# Side-chain changes in a minibinder against a bacterial nucleotidyl transferase domain

The site on this bacterial polymerase nucleotidyl transferase domain-containing protein mixes acidic side chains with aromatic and aliphatic ones across helices, strands and loops. A binder has to cover the nonpolar patches without stranding the charges beside them.

Target sequence: MFMPDTLTILRELKQLLQTHFHDDIQDVVLFGSQAAGSARKDSDYDVLIILNKDNYDWKYREHICHLIYELEIEYDILIDMHIISTYELAHTLRGAQPIFINAIRQGIYA

Starting minibinder, 66 residues: SRELDQLARDMDVFALVAEGDDAQYLAHLRQKLDALMESAAAGMPARQVERERRRIRLPFRNLVNQ

Predicted structure:
């Protein structure tokens, strides 16, 4: 049995999130070593979820984490999840952090 | 284990400064860690303990770094 390719997993994740959160999920972006093709065996999948939302609380984050857990178990992977809103990207110092800028510019989009 | 104890101490330090939604999420993550520590003491396999620890530690790290 072969693992689906990385883009297939990423698209499945976006689909799963959009089923539950609809248009709140703007983008799902893979970055880091898995996106660069330099990943070692058992490397985490660095994933940025871009929300079309001004604010969200920890329960919203935990619901996303729970759905991601379903995929983590299914494919026996670990996803290092990062969440940022379009408001934060446009208007806050957090949105200017290199991790987000680099993921957005260089990442693989679902 | 030593790694679970260290994570608990790191969470206790962050709890001194966390506020609002971050404090509520930290409390949630701490409850997960306490449950994991009980499961580990009850004989959960070490591989599973490490997997679950990383699932708690990564969100905690991201909370601290935002």
């Amino acid at each position: 049995m072969f693992m689906p390719d990385t883009l297939t997993i990423l698209r499945e994740l976006k689909q799963l999130l959009q089923t539950h959160f609809h248009d709140d999920i703007q983008d799902v972006v893979l970055f880091g070593s898995q996106a660069a093709g330099s990943a070692r065996k058992d490397s985490d999948y660095d994933v940025l979820i871009i929300l079309n939302k001004d604010n969200y609380d920890w329960k919203y984050r935990e619901h996303i984490c729970h759905l991601i857990y379903e995929l983590e178990i299914e494919y026996d992977i670990l996803i290092d999840m990062h969440i940022i809103s379009t408001y934060e990207l446009a208007h806050t110092l957090r949105g200017a952090q290199p991790i987000f800028i680099n993921a957005i510019r260089q990442g693989i989009y679902a | 284990s030593r790694e679970l104890d260290q994570l608990a101490r790191d969470m206790d330090v962050f709890a001194l400064v966390a506020e609002g939604d971050d404090a509520q999420y930290l409390a949630h993550l701490r409850q997960k860690l306490d449950a994991l520590m009980e499961s580990a003491a009850a004989g959960m396999p070490a591989r599973q303990v490490e997997r679950e620890r990383r699932r708690i530690r990564l969100p905690f790290r991201n909370l601290v770094n935002q």

The binder's second helix lies against target Trp58 and Glu62, and its third runs past target Tyr69, Leu78 and Asp80. All structures and outcomes here are computed, not measured. Each step alters the binder and is compared with the baseline, the best design so far.

## Step 1: Asp21Phe + Tyr25Ser

Asp21Phe + Tyr25Ser makes binding far less likely, by the model, and no reliable pose emerges. In the baseline, both second-helix residues rest on target Trp58, and Asp21 also hydrogen-bonds to its backbone and pairs with target Arg61. Phenylalanine cannot make those polar contacts and serine offers little surface, so either could be responsible.

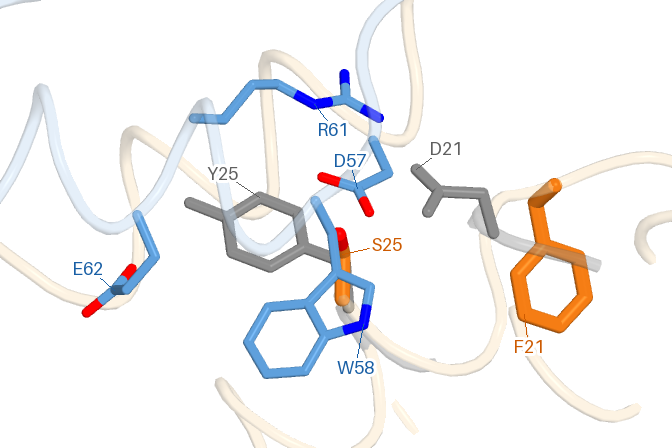
Asp21Phe + Tyr25Ser laid onto the baseline pose near target Asp57, Trp58, Arg61 and Glu62, with old side chains gray, new ones orange and target residues blue. Here and below, any dashes link polar atoms that lie close in one sampled model; only those that persist from model to model count as bonds in the text.

## Step 2: Lys32Asn + Arg54Trp

Predicted binding is much weaker with Lys32Asn + Arg54Trp, and the binder cannot be placed with confidence. Lys32 forms a salt bridge with target Glu62, while Arg54 pairs with target Asp44 and touches Leu78. The changes remove positive charge and add a bulky ring, and these effects cannot be separated.

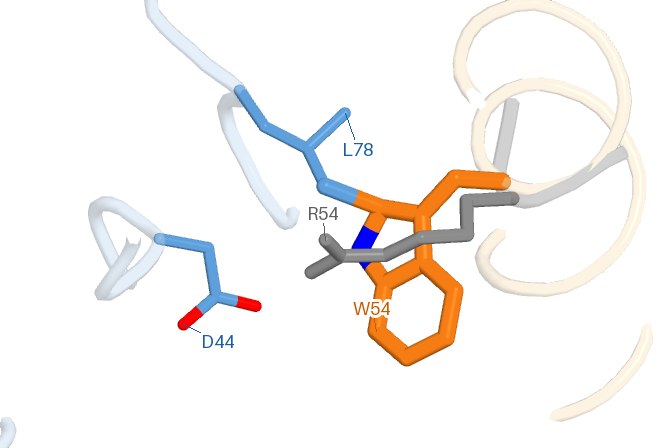
Arg54Trp beside target Asp44 and Leu78.

## Step 3: Leu4Met + Tyr25Trp

The calculation favors Leu4Met + Tyr25Trp, and both changes enter the baseline. Position 4, in the first helix, has no consistent target contact before or after. Where Tyr25 meets only target Trp58, Trp25 also reaches target Arg61, Glu62 and Cys65. Broader coverage by the larger ring is a plausible explanation, although it is not tested alone.

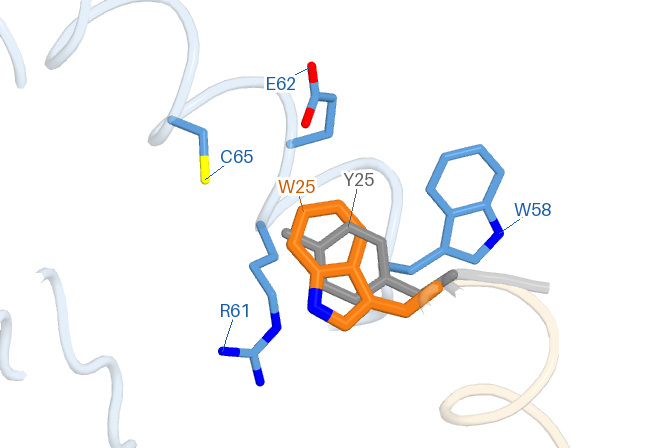
Tyr25Trp with target Trp58, Arg61, Glu62 and Cys65.

## Step 4: His28Lys + Leu58Arg

His28Lys + Leu58Arg is expected to be a weaker binder. Lys28 still lies against target Trp58 and Glu62 but lacks the histidine's hydrogen bond to Glu62. In the third helix, Arg58 trades the leucine's contact with target Leu78 for a salt bridge to target Asp44, and binder Arg47 loses its pairing with target Asp76. The new ion pair apparently does not repay these losses.

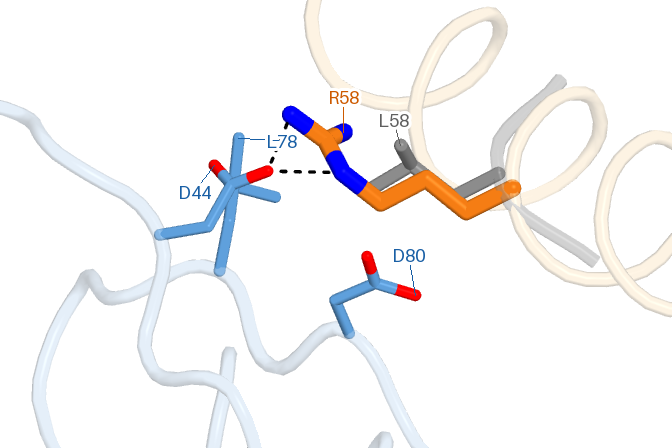
Leu58Arg among target Asp44, Leu78 and Asp80.

## Step 5: Gln24His + Glu52Tyr

Gln24His + Glu52Tyr is strongly disfavored by the calculation. His24 stays against target Trp58 without the glutamine's hydrogen bond, and binder Trp25 slips off target Cys65. Tyr52 keeps both the packing and the hydrogen bond that glutamate makes with target Tyr69. These modest differences do not explain so large a drop.

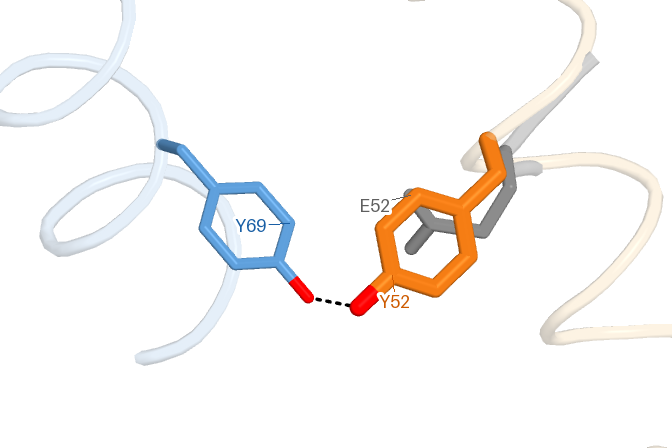
Glu52Tyr next to target Tyr69.

## Step 6: Arg51Tyr + Glu52Asp

With Arg51Tyr + Glu52Asp, predicted binding is stronger, and the pair is carried forward. Position 51 gives up a salt bridge to target Asp76; the tyrosine instead lies against target Ile77 and hydrogen-bonds to the backbone of Glu72 and Ile77. The shorter Asp52 only grazes target Tyr69, and binder Trp25 loses target Cys65. A ring with a polar tip may suit this helix-to-loop corner, but the credit belongs to the pair.

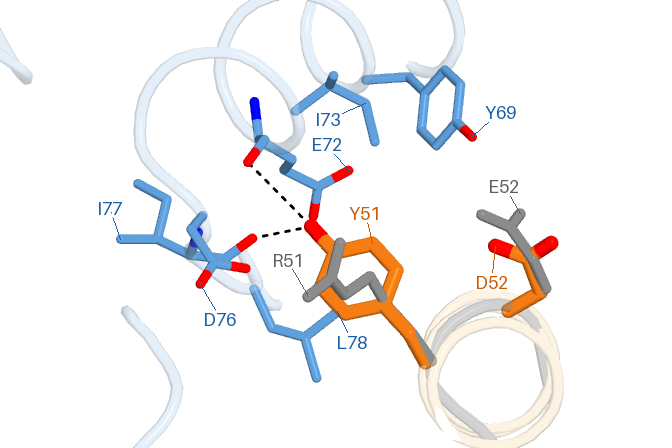
Arg51Tyr + Glu52Asp near target Tyr69, Glu72, Asp76 and Ile77.

## Step 7: Gln24His

Gln24His alone leaves predicted binding essentially unchanged and is not kept. Histidine preserves the packing on target Trp58 but drops the hydrogen bond, while binder Arg55 gains one to the backbone of target Cys65. The glutamine's bond seems dispensable, which casts suspicion on Glu52Tyr in step 5, though the baseline has since changed.

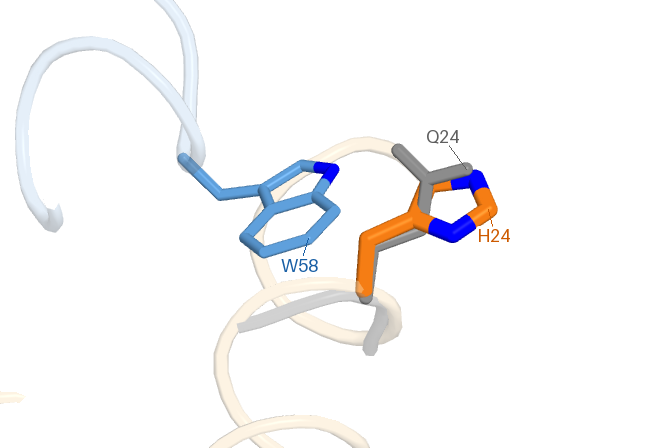
Gln24His against target Trp58.

## Step 8: Trp25Tyr + Glu50Gln

By the model, Trp25Tyr + Glu50Gln is far less likely to bind. The smaller ring keeps target Trp58 and Arg61 but no longer reaches Glu62, and binder Gln66 loses a hydrogen bond to target Arg94. Position 50 makes no lasting contact in either form. The result agrees with step 3 in suggesting a preference for tryptophan, though a second change is again present.

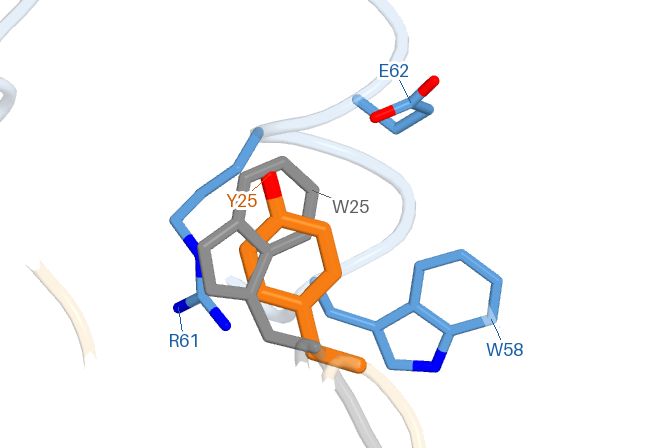
Trp25Tyr with target Trp58, Arg61 and Glu62.

## Step 9: Gln24Glu + Tyr51Lys

Gln24Glu + Tyr51Lys weakens predicted binding. Glu24 reproduces the glutamine's contacts with target Trp58. Lys51 restores a salt bridge to target Asp76 but forfeits the tyrosine's packing and backbone hydrogen bonds. This exchange is the likelier cause, although the added negative charge at position 24 may contribute.

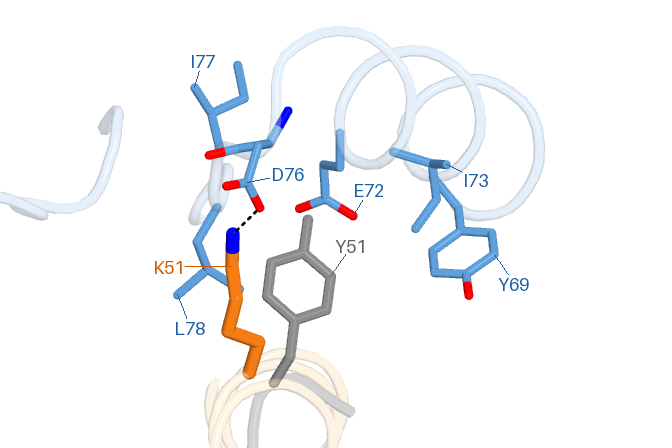
Tyr51Lys near target Glu72, Asp76 and Ile77.

## Step 10: Pro59Leu

Pro59Leu is expected to be a stronger binder and becomes the baseline. The proline, inside the third helix, has no consistent target contact, whereas leucine settles against target Cys65 and Met81. Binder Tyr51 and Asp52 gain contacts with target Tyr69, and binder Arg55 bonds to the backbone of target Cys65, although binder Gln66 loses its hydrogen bond to target Arg94. Leucine probably helps by covering a nonpolar patch, and perhaps by restoring the backbone NH that a regular helix needs.

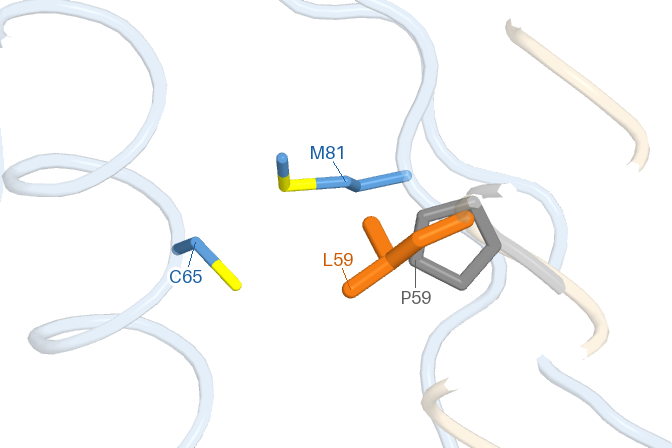
Pro59Leu beside target Cys65 and Met81.

## Step 11: His28Asp

His28Asp sharply lowers the modelled likelihood of binding, leaving no dependable pose. His28 lies against target Trp58 and Glu62 and hydrogen-bonds to the latter. Aspartate would remove the ring and set one carboxylate beside another, so lost packing and repulsion are both plausible causes.

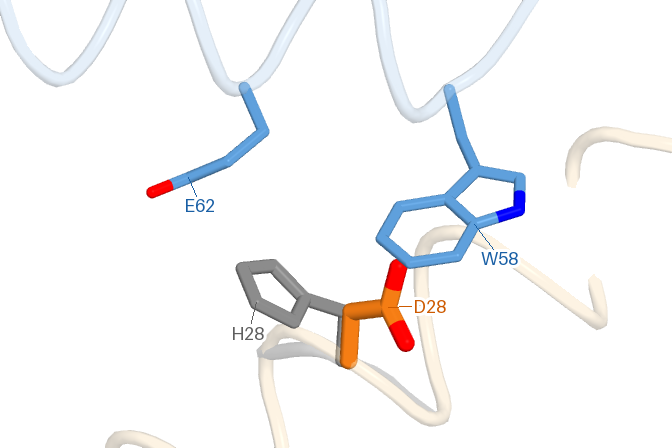
His28Asp laid onto the baseline pose near target Trp58 and Glu62.

## Step 12: Asp52Leu + Asn62Phe

The calculation strongly disfavors Asp52Leu + Asn62Phe and finds no convincing pose. Binder Asp52 hydrogen-bonds to target Tyr69, and binder Asn62 to target Asp80 and the backbone of Met81. Neither nonpolar replacement can make these bonds, and their separate costs are unknown.

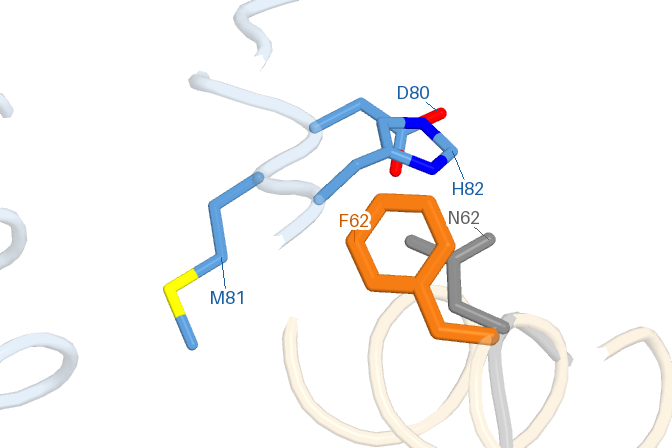
Asn62Phe laid onto the baseline pose near target Asp80, Met81 and His82.

## Step 13: Asp21Glu + His28Lys

Predicted binding falls steeply with Asp21Glu + His28Lys, and the binder's placement is uncertain. Asp21 sits against target Asp57 and Trp58 and bonds to the Trp58 backbone, a geometry that an extra methylene could spoil. Lys28 also appears in the weaker design of step 4, where it misses the hydrogen bond to target Glu62, so both changes are suspect.

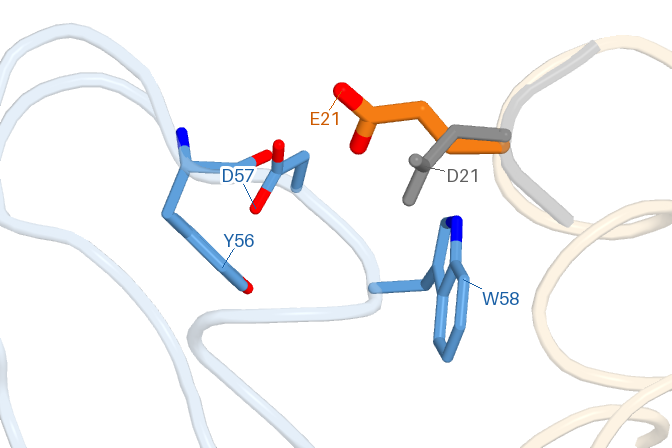
Asp21Glu laid onto the baseline pose near target Tyr56, Asp57 and Trp58.

## Step 14: Arg55Ile

Arg55Ile is expected to be a far weaker binder, and it adopts a different pose. Arg55, in the third helix, lies across target Tyr69 and Leu78, pairs with Glu72 and bonds to the backbone of Cys65. Isoleucine only packs against target His66 and Tyr69. Arginine's combination of a long stem and a charged tip appears to anchor the helix.

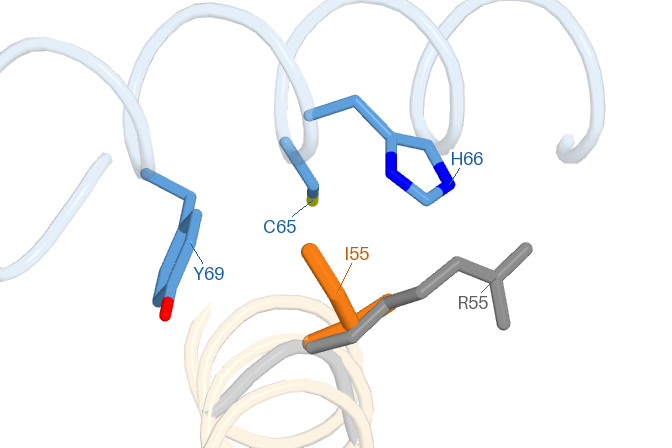
Arg55Ile near target Cys65, His66 and Tyr69, with the old binder laid onto the new pose.

## Step 15: Arg61Lys

Arg61Lys makes no appreciable difference to predicted binding, so the baseline stands. Lysine keeps the salt bridge from the binder's third helix to target Asp80, suggesting that either positive side chain serves here.

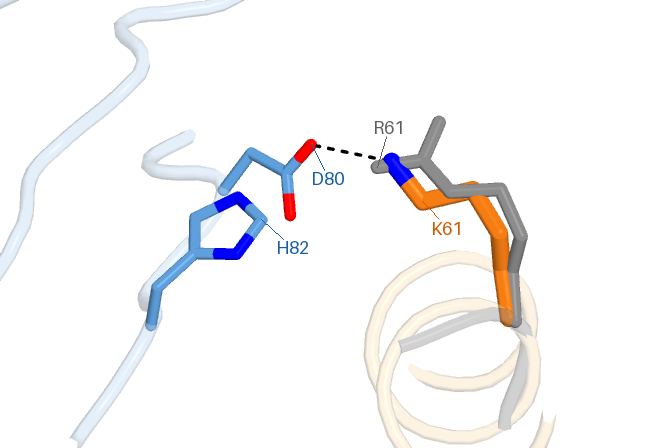
Arg61Lys beside target Asp80 and His82.

## Step 16: Gln24Pro + Asn62Met

Binding is much less likely with Gln24Pro + Asn62Met, by the model, and the pose shifts. Pro24, which may distort the second helix, loses target Trp58, and binder Asp21 lets go of target Asp57 and Trp58. Met62 replaces the hydrogen bonds to target Asp80 and Met81 with packing on target Trp58, Arg61, Met81 and Ile83. The new nonpolar contact evidently does not compensate, and either change could drive the shift.

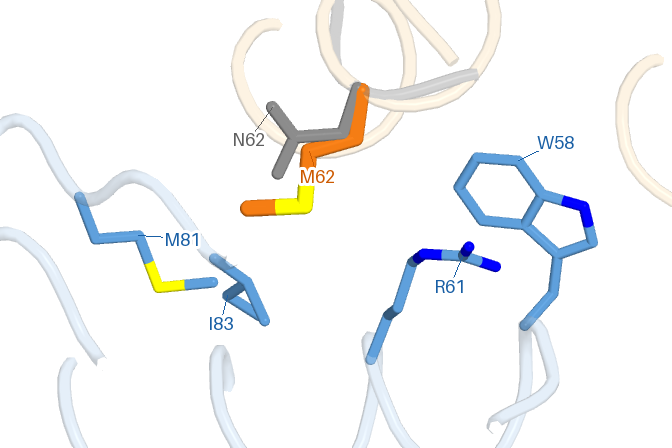
Asn62Met near target Trp58, Arg61, Met81 and Ile83, with the old binder laid onto the new pose.

## Step 17: Arg55Glu + Gln66His

Arg55Glu + Gln66His is heavily disfavored by the calculation, and no trustworthy pose results. Glu55 would put a negative charge where arginine pairs with target Glu72. Binder Gln66, at the chain's end, merely rests on target Arg94. Given step 14, losing Arg55 could account for the result.

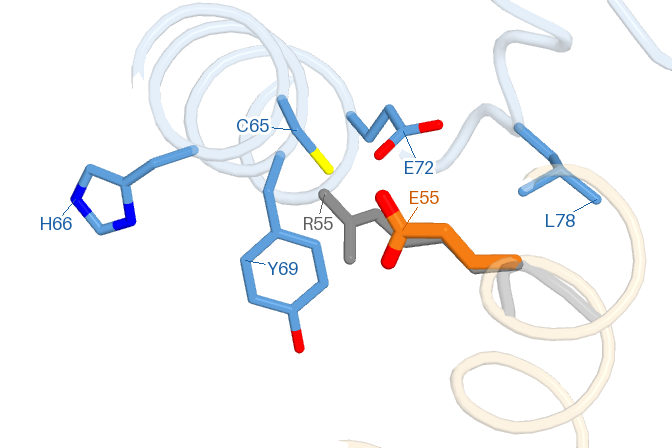
Arg55Glu laid onto the baseline pose near target Cys65, Tyr69, Glu72 and Leu78.

## Step 18: Arg54Gln + Arg55Glu

Arg54Gln + Arg55Glu gives much weaker predicted binding and a shifted pose. Gln54 loses target Asp44, keeps Leu78 and bonds to the backbone of Ile79. Glu55 stays on target Tyr69 but abandons Glu72 and Leu78, bonding to target His66 instead. Binder Asp21 also detaches from target Asp57 and Trp58, so the disturbance reaches the second helix.

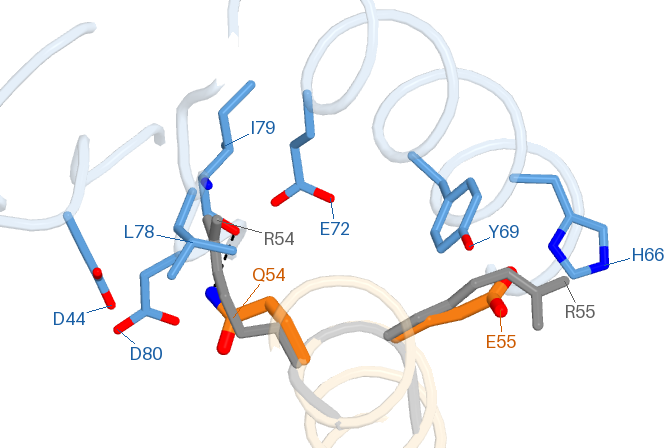
Arg54Gln + Arg55Glu near target Asp44, His66, Tyr69, Glu72 and Leu78, with the old binder laid onto the new pose.

## Step 19: Arg54Gln + Asn65Gln

Predicted binding holds about level with Arg54Gln + Asn65Gln, and the pair is not adopted. Gln54 drops the salt bridge to target Asp44 and only brushes Leu78, while binder position 65 remains marginal to target Gln97. That salt bridge therefore seems expendable, which points to Arg55Glu as the main cause in step 18.

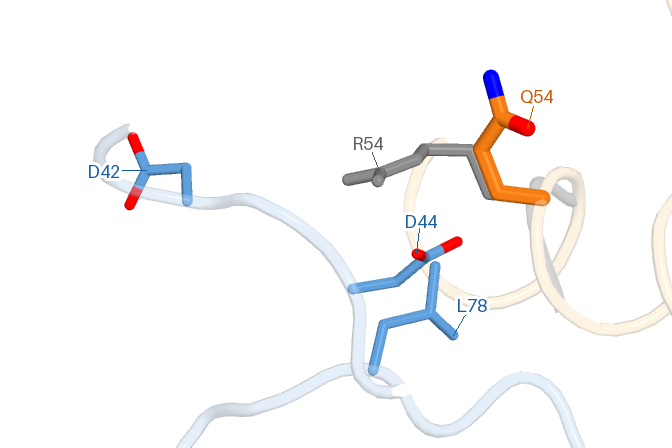
Arg54Gln near target Asp42, Asp44 and Leu78.

## The final design

The best design comes from step 10 and carries Leu4Met + Tyr25Trp + Arg51Tyr + Glu52Asp + Pro59Leu. Its predicted binding is far stronger than that of the starting design, and its interface is modelled with confidence.

Final sequence: SREMDQLARDMDVFALVAEGDDAQWLAHLRQKLDALMESAAAGMPARQVEYDRRRIRLLFRNLVNQ

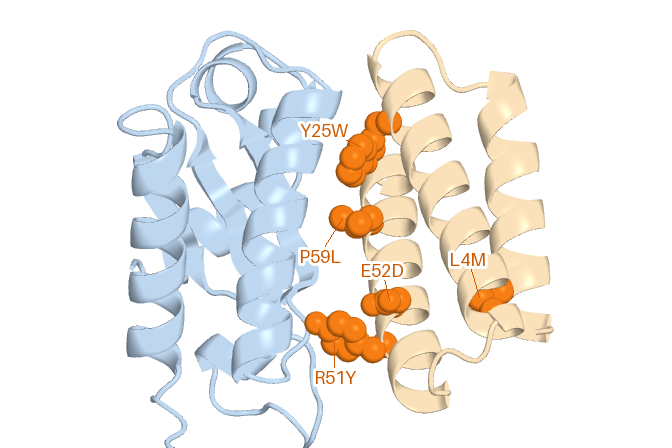
The final complex, with the target pale blue, the binder pale orange and the side chains that differ from the start as orange spheres.

## What the target wants from a binder

On the binder's second helix, the predictions favor rings over target Trp58 and Glu62: tryptophan at position 25 for breadth, and histidine at 28 for packing with a hydrogen bond. On the third helix, they favor arginine at 55, spanning target Tyr69, Glu72 and Leu78, and leucine at 59, against target Cys65 and Met81. Paired changes also support tyrosine at binder position 51 and, less firmly, Asp21, Lys32, Asp52, Leu58 and Asn62.

The calculations tolerate histidine at binder position 24, lysine at 61 and glutamines at 54 and 65 together. They argue against acidic residues facing target Glu62 or Glu72, proline within the contact helices, and nonpolar replacements for hydrogen-bonding side chains. Despite the site's acidity, designs that trade close packing for another salt bridge are predicted to bind more weakly.